Substitutions in a minibinder against a Streptomyces DUF3168 protein

The target was a DUF3168 domain-containing protein from Streptomyces.

Target sequence: MSTEQRPTHVSVQLTDCARDDAQAVFAALGRAFPLVVEPAGHGAGATDGRPTVWSTTVDVARSGGHVDGGPLTGAVIADLSGGYQAVGKVREALEECFHAEDKGSASGDQEMEIRLRITPRD

Starting binder: PVVFAVEVPPLEAFEFRRRAYRLGLRVRILEQNAVDADGNVVHLFVVAAERLSEEIRRFLEEFRPRRLN

Computed backbone of the complex, before any changes:
Amino acid sequence: MSTEQRPTHVSVQLTDCARDDAQAVFAALGRAFPLVVEPAGHGAGATDGRPTVWSTTVDVARSGGHVDGGPLTGAVIADLSGGYQAVGKVREALEECFHAEDKGSASGDQEMEIRLRITPRD
Amino acid sequence: PVVFAVEVPPLEAFEFRRRAYRLGLRVRILEQNAVDADGNVVHLFVVAAERLSEEIRRFLEEFRPRRLN
């Protein structure tokens, strides 16, 4: 079963982070770009039964504005998937709000995925 | 082509996709953020190989592949 994706859509997956940090990242993204879907948590952590993955999709065709990111308590692993230009725009928005360390890329024919490690900005 | 379904945890999915591409595999995500019987999150990938080399077989066996064809 396939999911259609527009050239301007970027799938955002957050892992290895606290819920409040995931919410801060999605809030910053939502101020920069419209969210196509409501952010969702997935899974049940073995210790606390709480979600271990958070996801949304953003649409980079429309830009809302520049805002500061919220505080983070720790690192967030962000996986961004979509077209090359769209993924680049989301990466730039995250770099404006947070410190983002590039952990690599994986590229197919018409799509790419990058992994960022996001931490508080100074 | 030989086609497999593979369940990969999100933290491992980035490297899985990168390794698969280096081996010449075609990778498509069938479902994101599926939850297995234990409550763990996995992505469900469909992976296609033009032919099944020993290197590709060993790679896929790390992830308990299910052949589809």

The structures and binding effects described here may be plausible, but all were computed and none was measured.

The first round made R17Y and R18I in the binder's first helix, where R17 formed a salt bridge with target E113 and R18 rested on target A106. The predicted effect was strongly negative, and the starting design remained the reference. The variant could not be placed reliably on the target. Losing the charge pair was a likely cause, although either substitution could have contributed.

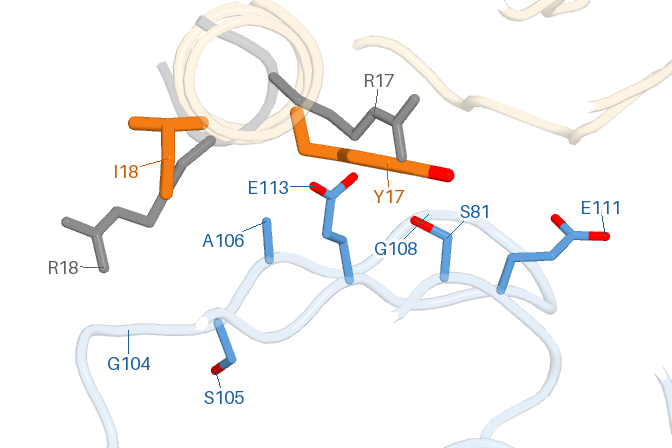
R17Y and R18I near target A106, E111 and E113, with old side chains gray, new ones orange and target residues blue. Dashes in these pictures mark polar contacts in a single prediction; the description keeps to bonds found in a majority of the models.

Round 2 combined L11P and Q32R. Binder L11 made a backbone hydrogen bond to target R115, while Q32, in a loop, grazed target S11 and Q13. The result was a predicted loss. P11 kept the backbone bond and met target T15, R32 hydrogen-bonded to target S81, and binder R17 gained a salt bridge to target E111. These added contacts did not explain the loss.

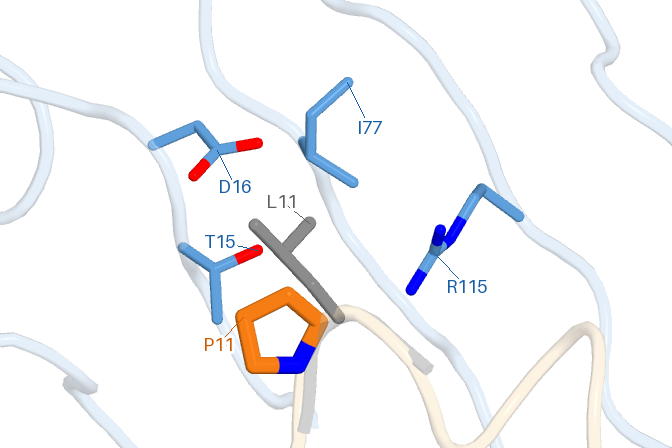
L11P beside target T15, D16, I77 and R115.

In round 3, R17A and R18K replaced the arginines that faced target E113 and A106. A large predicted loss followed, with no dependable binding arrangement. Lysine preserved the charge at 18, so suspicion fell mainly on alanine, which could neither reach nor pair with the glutamate.

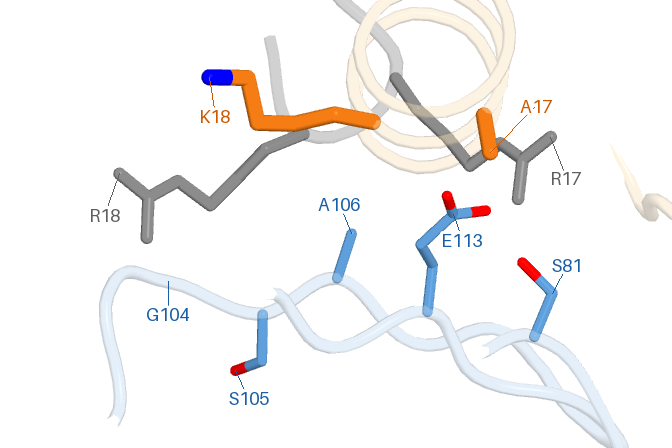
R17A and R18K near target S81, A106 and E113.

Round 4 paired F14Y with R17L. Binder F14 lay across target G104, S105, A106, E113, I114 and R115, and R17 paired with E113. The predicted effect was sharply negative, and the complex was left uncertain. Leucine removed the salt bridge, while tyrosine added a hydroxyl that may have lacked room or a partner.

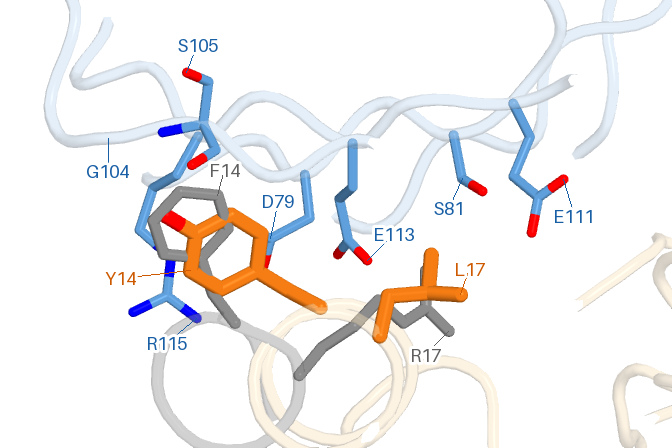
F14Y and R17L near target G104, S105, E113 and R115.

Round 5 tried L11I and V41I. Binder L11 bonded through its backbone to target R115, and V41, on the fourth strand, sat against target H42 and V53. This gave a predicted loss. I11 kept its bond and reached target I77, and I41 added target G43. However, binder V35 left G43, and binder G39 lost its backbone hydrogen bond with target A44. The larger residue at 41 may have wedged the neighboring strands apart.

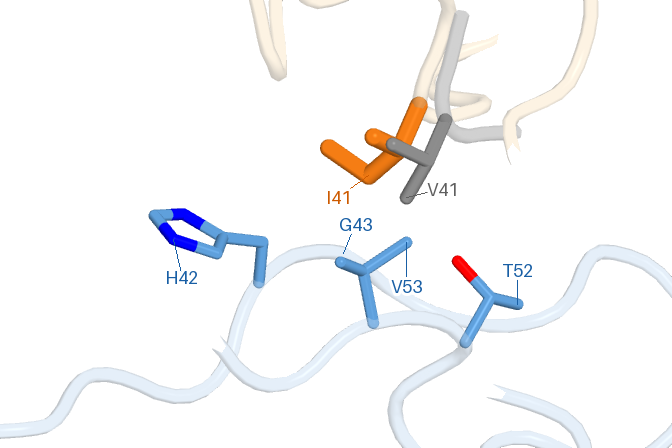
V41I among target H42, G43, T52 and V53.

R17E and R18L, in round 6, again changed the binder's partners for target E113 and A106. The predicted loss was large, and no reliable placement emerged. Glutamate at 17 would have set one negative charge against another, plausibly turning an attraction into a repulsion.

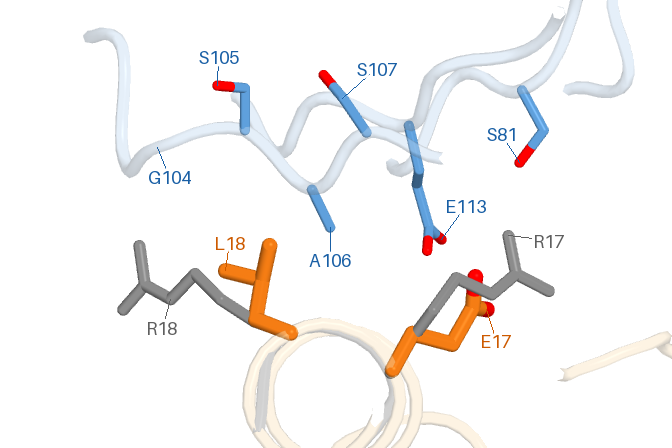
R17E and R18L near target A106 and E113, overlaid on the reference pose.

Round 7 introduced F14I and Y21R. Binder F14 covered the target's G104–A106 and E113–R115 stretches, and Y21, two helical turns along, lay on target S107 and G108. The predicted effect was strongly negative, with the binder's position unresolved. Isoleucine branches close to the backbone and may have fitted this surface poorly, while arginine gave up a ring suited to lying over small residues.

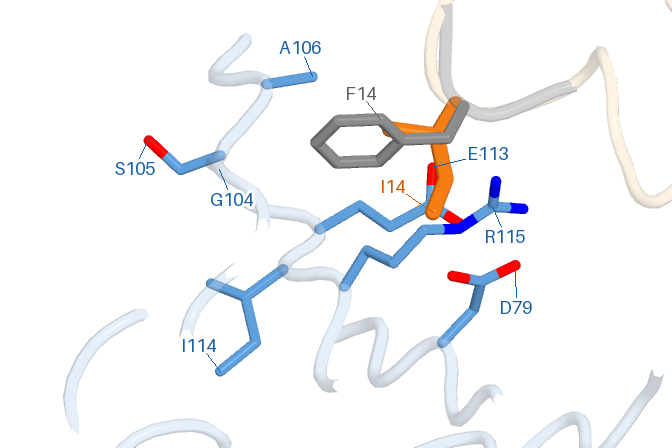
F14I near target G104–A106 and E113–R115, overlaid on the reference pose.

Round 8 made V35P and G39V. Binder V35 touched target G43, and G39 shared a backbone hydrogen bond with target A44. The pair brought a large predicted loss and no trustworthy complex. Proline removes a backbone hydrogen-bond donor, and valine cannot adopt many of the angles open to glycine, so either could have distorted the binder's hairpin.

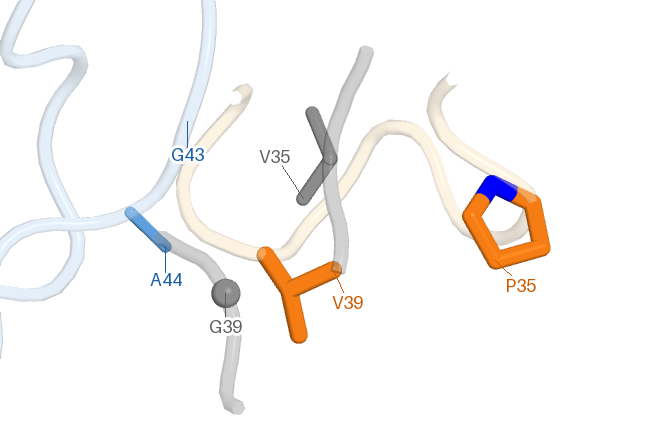
V35P and G39V beside target G43 and A44, overlaid on the reference pose.

Round 9 placed serines on the binder's fourth strand, with V41S and H43S. V41 had rested on target H42 and V53, while H43 only brushed target Q13. The predicted effect was heavily negative, and the variant found no convincing position. Small polar side chains probably left this patch without enough nonpolar cover.

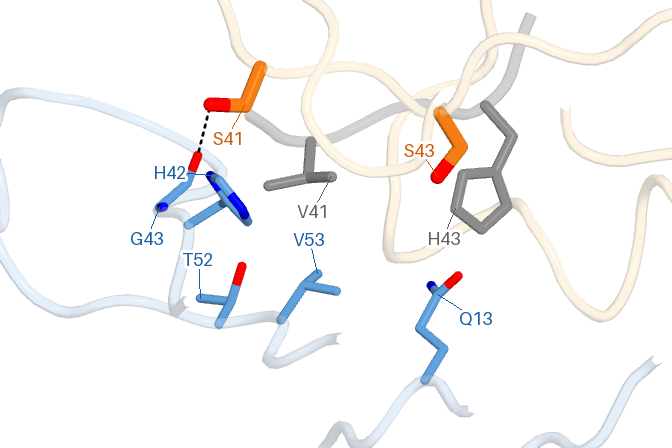
V41S and H43S near target Q13, H42 and V53.

In round 10, F14N and Y21R removed the binder rings lying over target G104–A106 and E113–R115, and over S107 and G108. Another large predicted loss resulted, without a dependable structure. Asparagine is short and polar, and probably a poor cover for that surface, but Y21R could also have been responsible.

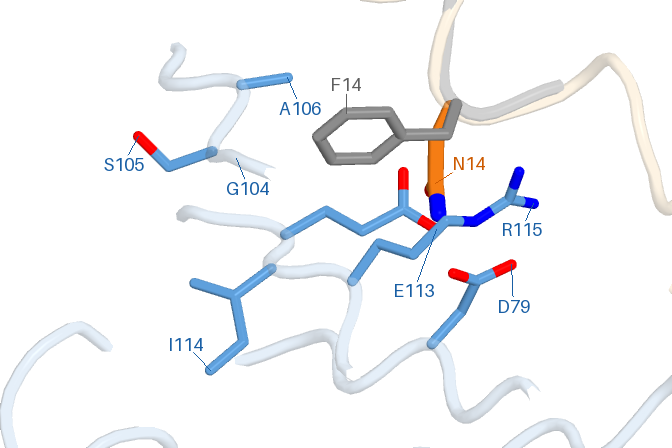
F14N near target G104–A106 and E113–R115, overlaid on the reference pose.

Round 11 tested F14V, at the binder's broad contact around target A106 and E113, together with V35I, at its contact with target G43. The predicted effect was strongly negative, and the binding arrangement was unclear. V35I added only a methylene, so the likelier problem was valine at 14, which has little reach and is a weak helix former.

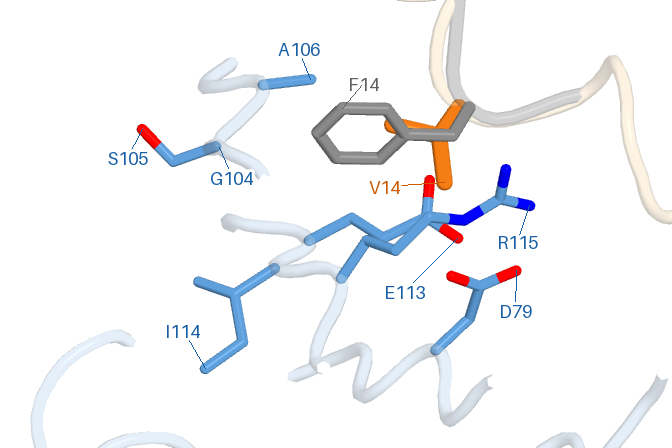
F14V near target G104–A106 and E113–R115, overlaid on the reference pose.

Round 12 applied F14D and Y21H to the binder residues covering the target's G104–A106 and E113–R115 stretches and its S107 and G108. The outcome was a large predicted loss, with no reliable model of the complex. Aspartate would have put a negative charge near target E113, and histidine offered a smaller, more polar ring than tyrosine.

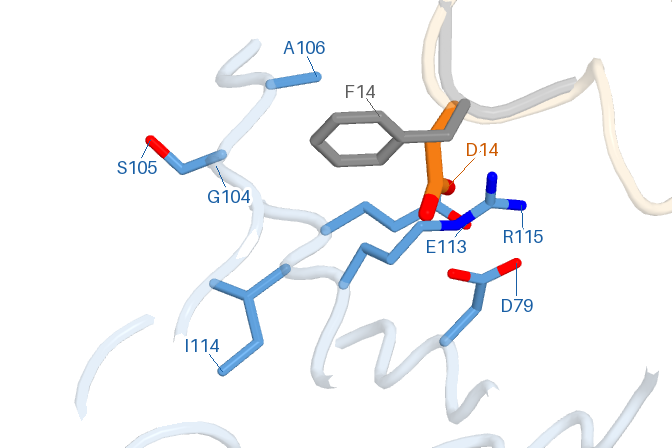
F14D near target G104–A106 and E113–R115, overlaid on the reference pose.

Round 13 made R18F and L30F. Binder R18 leaned on target A106, whereas L30, on the second strand, had no consistent contact. The predicted effect was negative. F18 only skimmed target S105, F30 stayed off the target, and binder R17 gained a salt bridge to target E111. The rigid ring at 18 may have followed the surface less well than arginine, though an effect of F30 on the binder's fold was also possible.

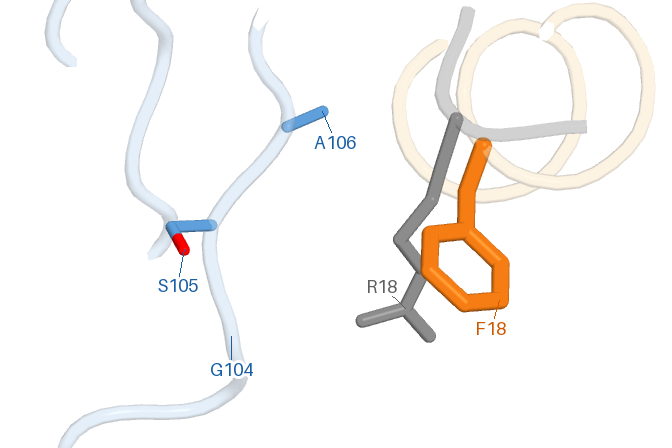
R18F beside target G104, S105 and A106.

Round 14 combined L11R and F14L. Binder L11 held target R115 through its backbone, and F14 spanned target G104–A106 and E113–R115. The predicted gain was large, and both substitutions were carried into a new reference. R11 retained the backbone bond, and L14 kept all of phenylalanine's partners except I114. Binder R17 also gained the salt bridge to target E111, but that had appeared in losing variants too. Leucine, nonpolar and branched farther out than isoleucine or valine, may have let the helix settle more comfortably. Neither substitution was tested alone, and the contacts did not explain the size of the gain.

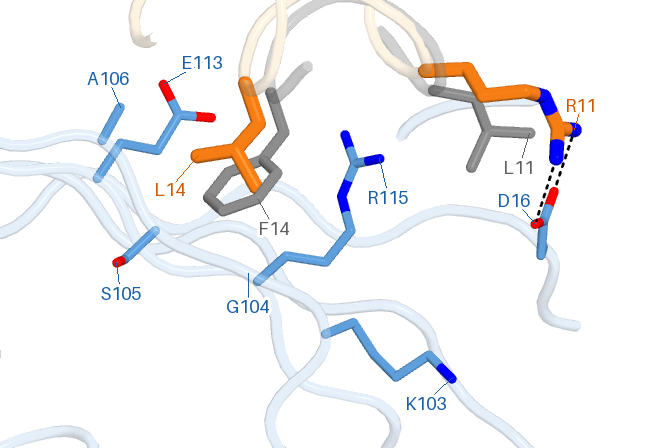
L11R and F14L near target D16, G104–A106, E113 and R115.

Round 15 made L14A and N33G in the new reference. Binder L14 covered target G104–A106, E113 and R115, while N33 hydrogen-bonded to target Q13 and H42 and lay against H42. The predicted effect was strongly negative, leaving no credible placement. Trimming both side chains probably weakened the helix and loop contacts at once.

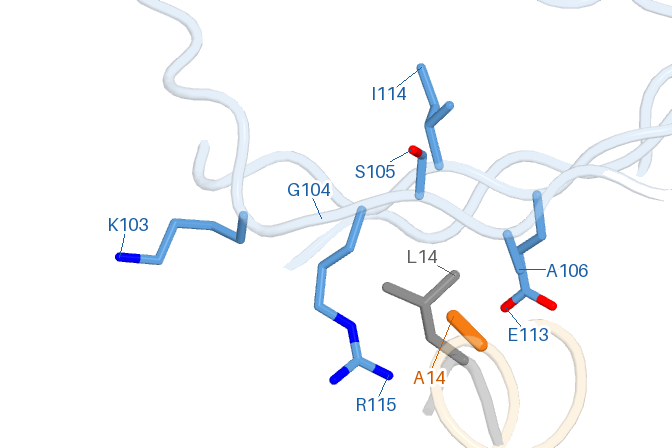
L14A near target G104–A106, E113 and R115, overlaid on the reference pose.

Round 16 paired L14Q, at that same helix contact, with D38G, at a binder loop residue that scarcely reached target A44. A large predicted loss followed, and the binder's position was uncertain. Glutamine is close to leucine in size, which suggested that position 14 needed nonpolar character, although glycine may also have loosened the loop.

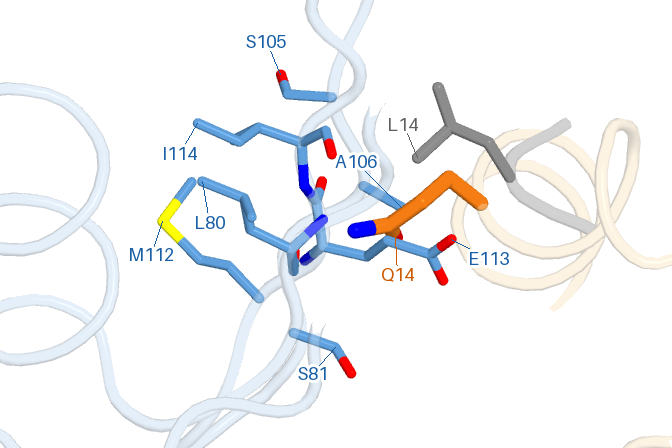
L14Q near target S105, A106, E113 and I114.

In round 17, P10L and R11Y changed binder residues that each made a backbone hydrogen bond to target R115. The predicted effect was strongly negative. The binder shifted, with L10 on target Q13 and V53 and no longer bonded to R115. Y11 kept its bond and reached target P51, and binder R18 gained a hydrogen bond to the backbone of target S105. Meanwhile binder L14 left target A106, and binder Q32 and N33 lost contacts with target Q13. The bulkier pair probably displaced the helix at the expense of established contacts.

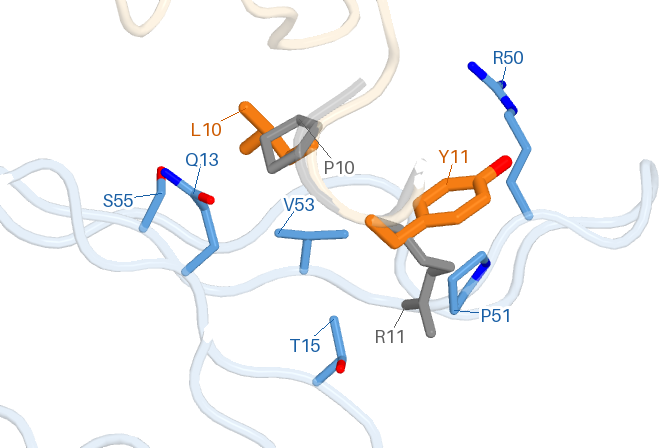
P10L and R11Y near target Q13, P51 and V53, with the reference overlaid on the variant's pose.

Round 18 tried V41A and H43L. Binder V41 sat on target H42 and V53, and H43 made only glancing contact with target Q13. This produced a predicted gain, and the variant became the reference. A41 kept valine's partners, and L43 settled against Q13. In the binder's helix, R17 gained a hydrogen bond to target S81, R18 gained one to the backbone of target S105, and Y21 reached target E111. Binder Q32 stopped packing against Q13, N33 lost its bond to Q13, and V35 eased off target G43. A smaller residue at 41 and a nonpolar one at 43 may together have let the binder sit more closely.

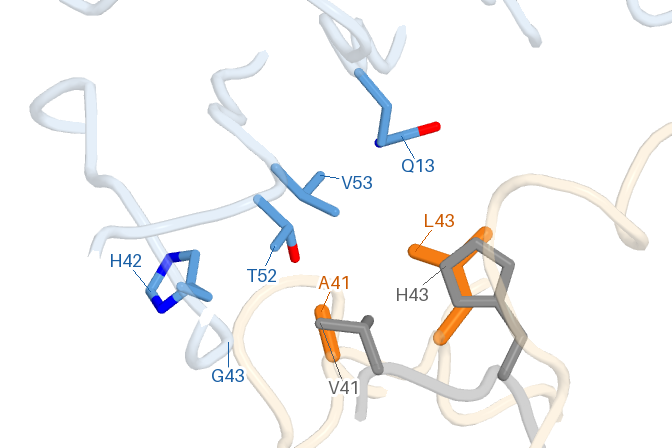
V41A and H43L near target Q13, H42 and V53.

Round 19 made V35N and L43N. Binder V35 by then only grazed target G43, while L43 lay on target Q13. The predicted loss was large. N35 brushed target H42 and G43, and N43 hydrogen-bonded to Q13. Binder Q32 exchanged its hydrogen bond with Q13 for one with target S11, and binder N33 gained one to target S55. The new polar contacts probably did not repay the cost of shedding water and losing leucine's nonpolar surface.

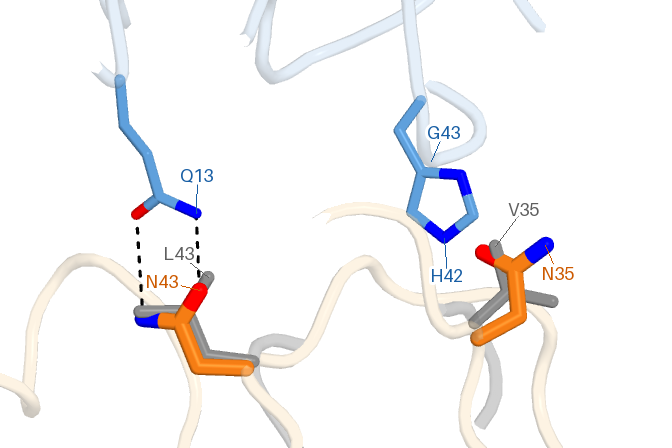
V35N and L43N near target Q13, H42 and G43.

The best design was the round 18 variant, carrying L11R, F14L, V41A and H43L. It showed a large predicted gain over the start, and its interface was modelled with confidence.

Final binder: PVVFAVEVPPREALEFRRRAYRLGLRVRILEQNAVDADGNAVLLFVVAAERLSEEIRRFLEEFRPRRLN

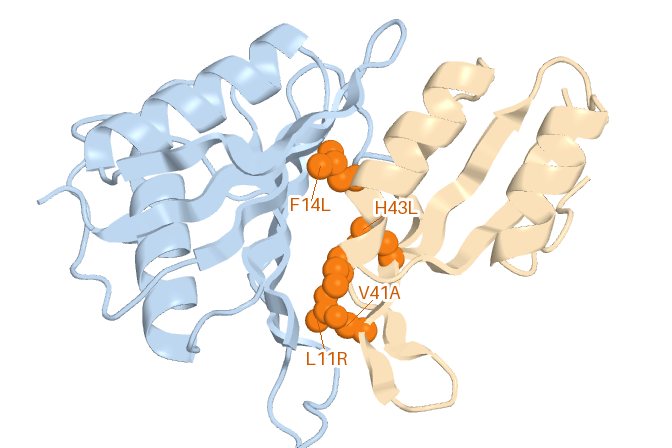
The final complex, with the target pale blue, the binder pale orange and the substituted side chains as orange spheres.

The predictions favored a binder whose helix lay across target G104–G108 and E111–R115. Leucine was preferred at binder position 14, and phenylalanine was tolerated. Every variant with a short, polar or beta-branched residue there fared badly, as did every variant lacking R17, the partner of target E113 and S81. The best design also kept R18 at the backbone of target S105 and Y21 over target A106–G108 and E111. Binder P10 and R11 held target R115 through their backbones, and binder V27 held target E111 in the same way.

On the other side of the interface, the predictions favored a small nonpolar residue at binder position 41 against target H42 and V53, with leucine at 43 against target Q13. Polar contacts came from binder Q32 to target Q13, T56 and T57, from binder N33 to target H42, and from the backbone of binder G39 to target A44. The results argued against added bulk at 10 or 41, small polar residues at 43, and proline at 35 combined with valine at 39. Because substitutions always came in pairs, each single-position preference remained an inference.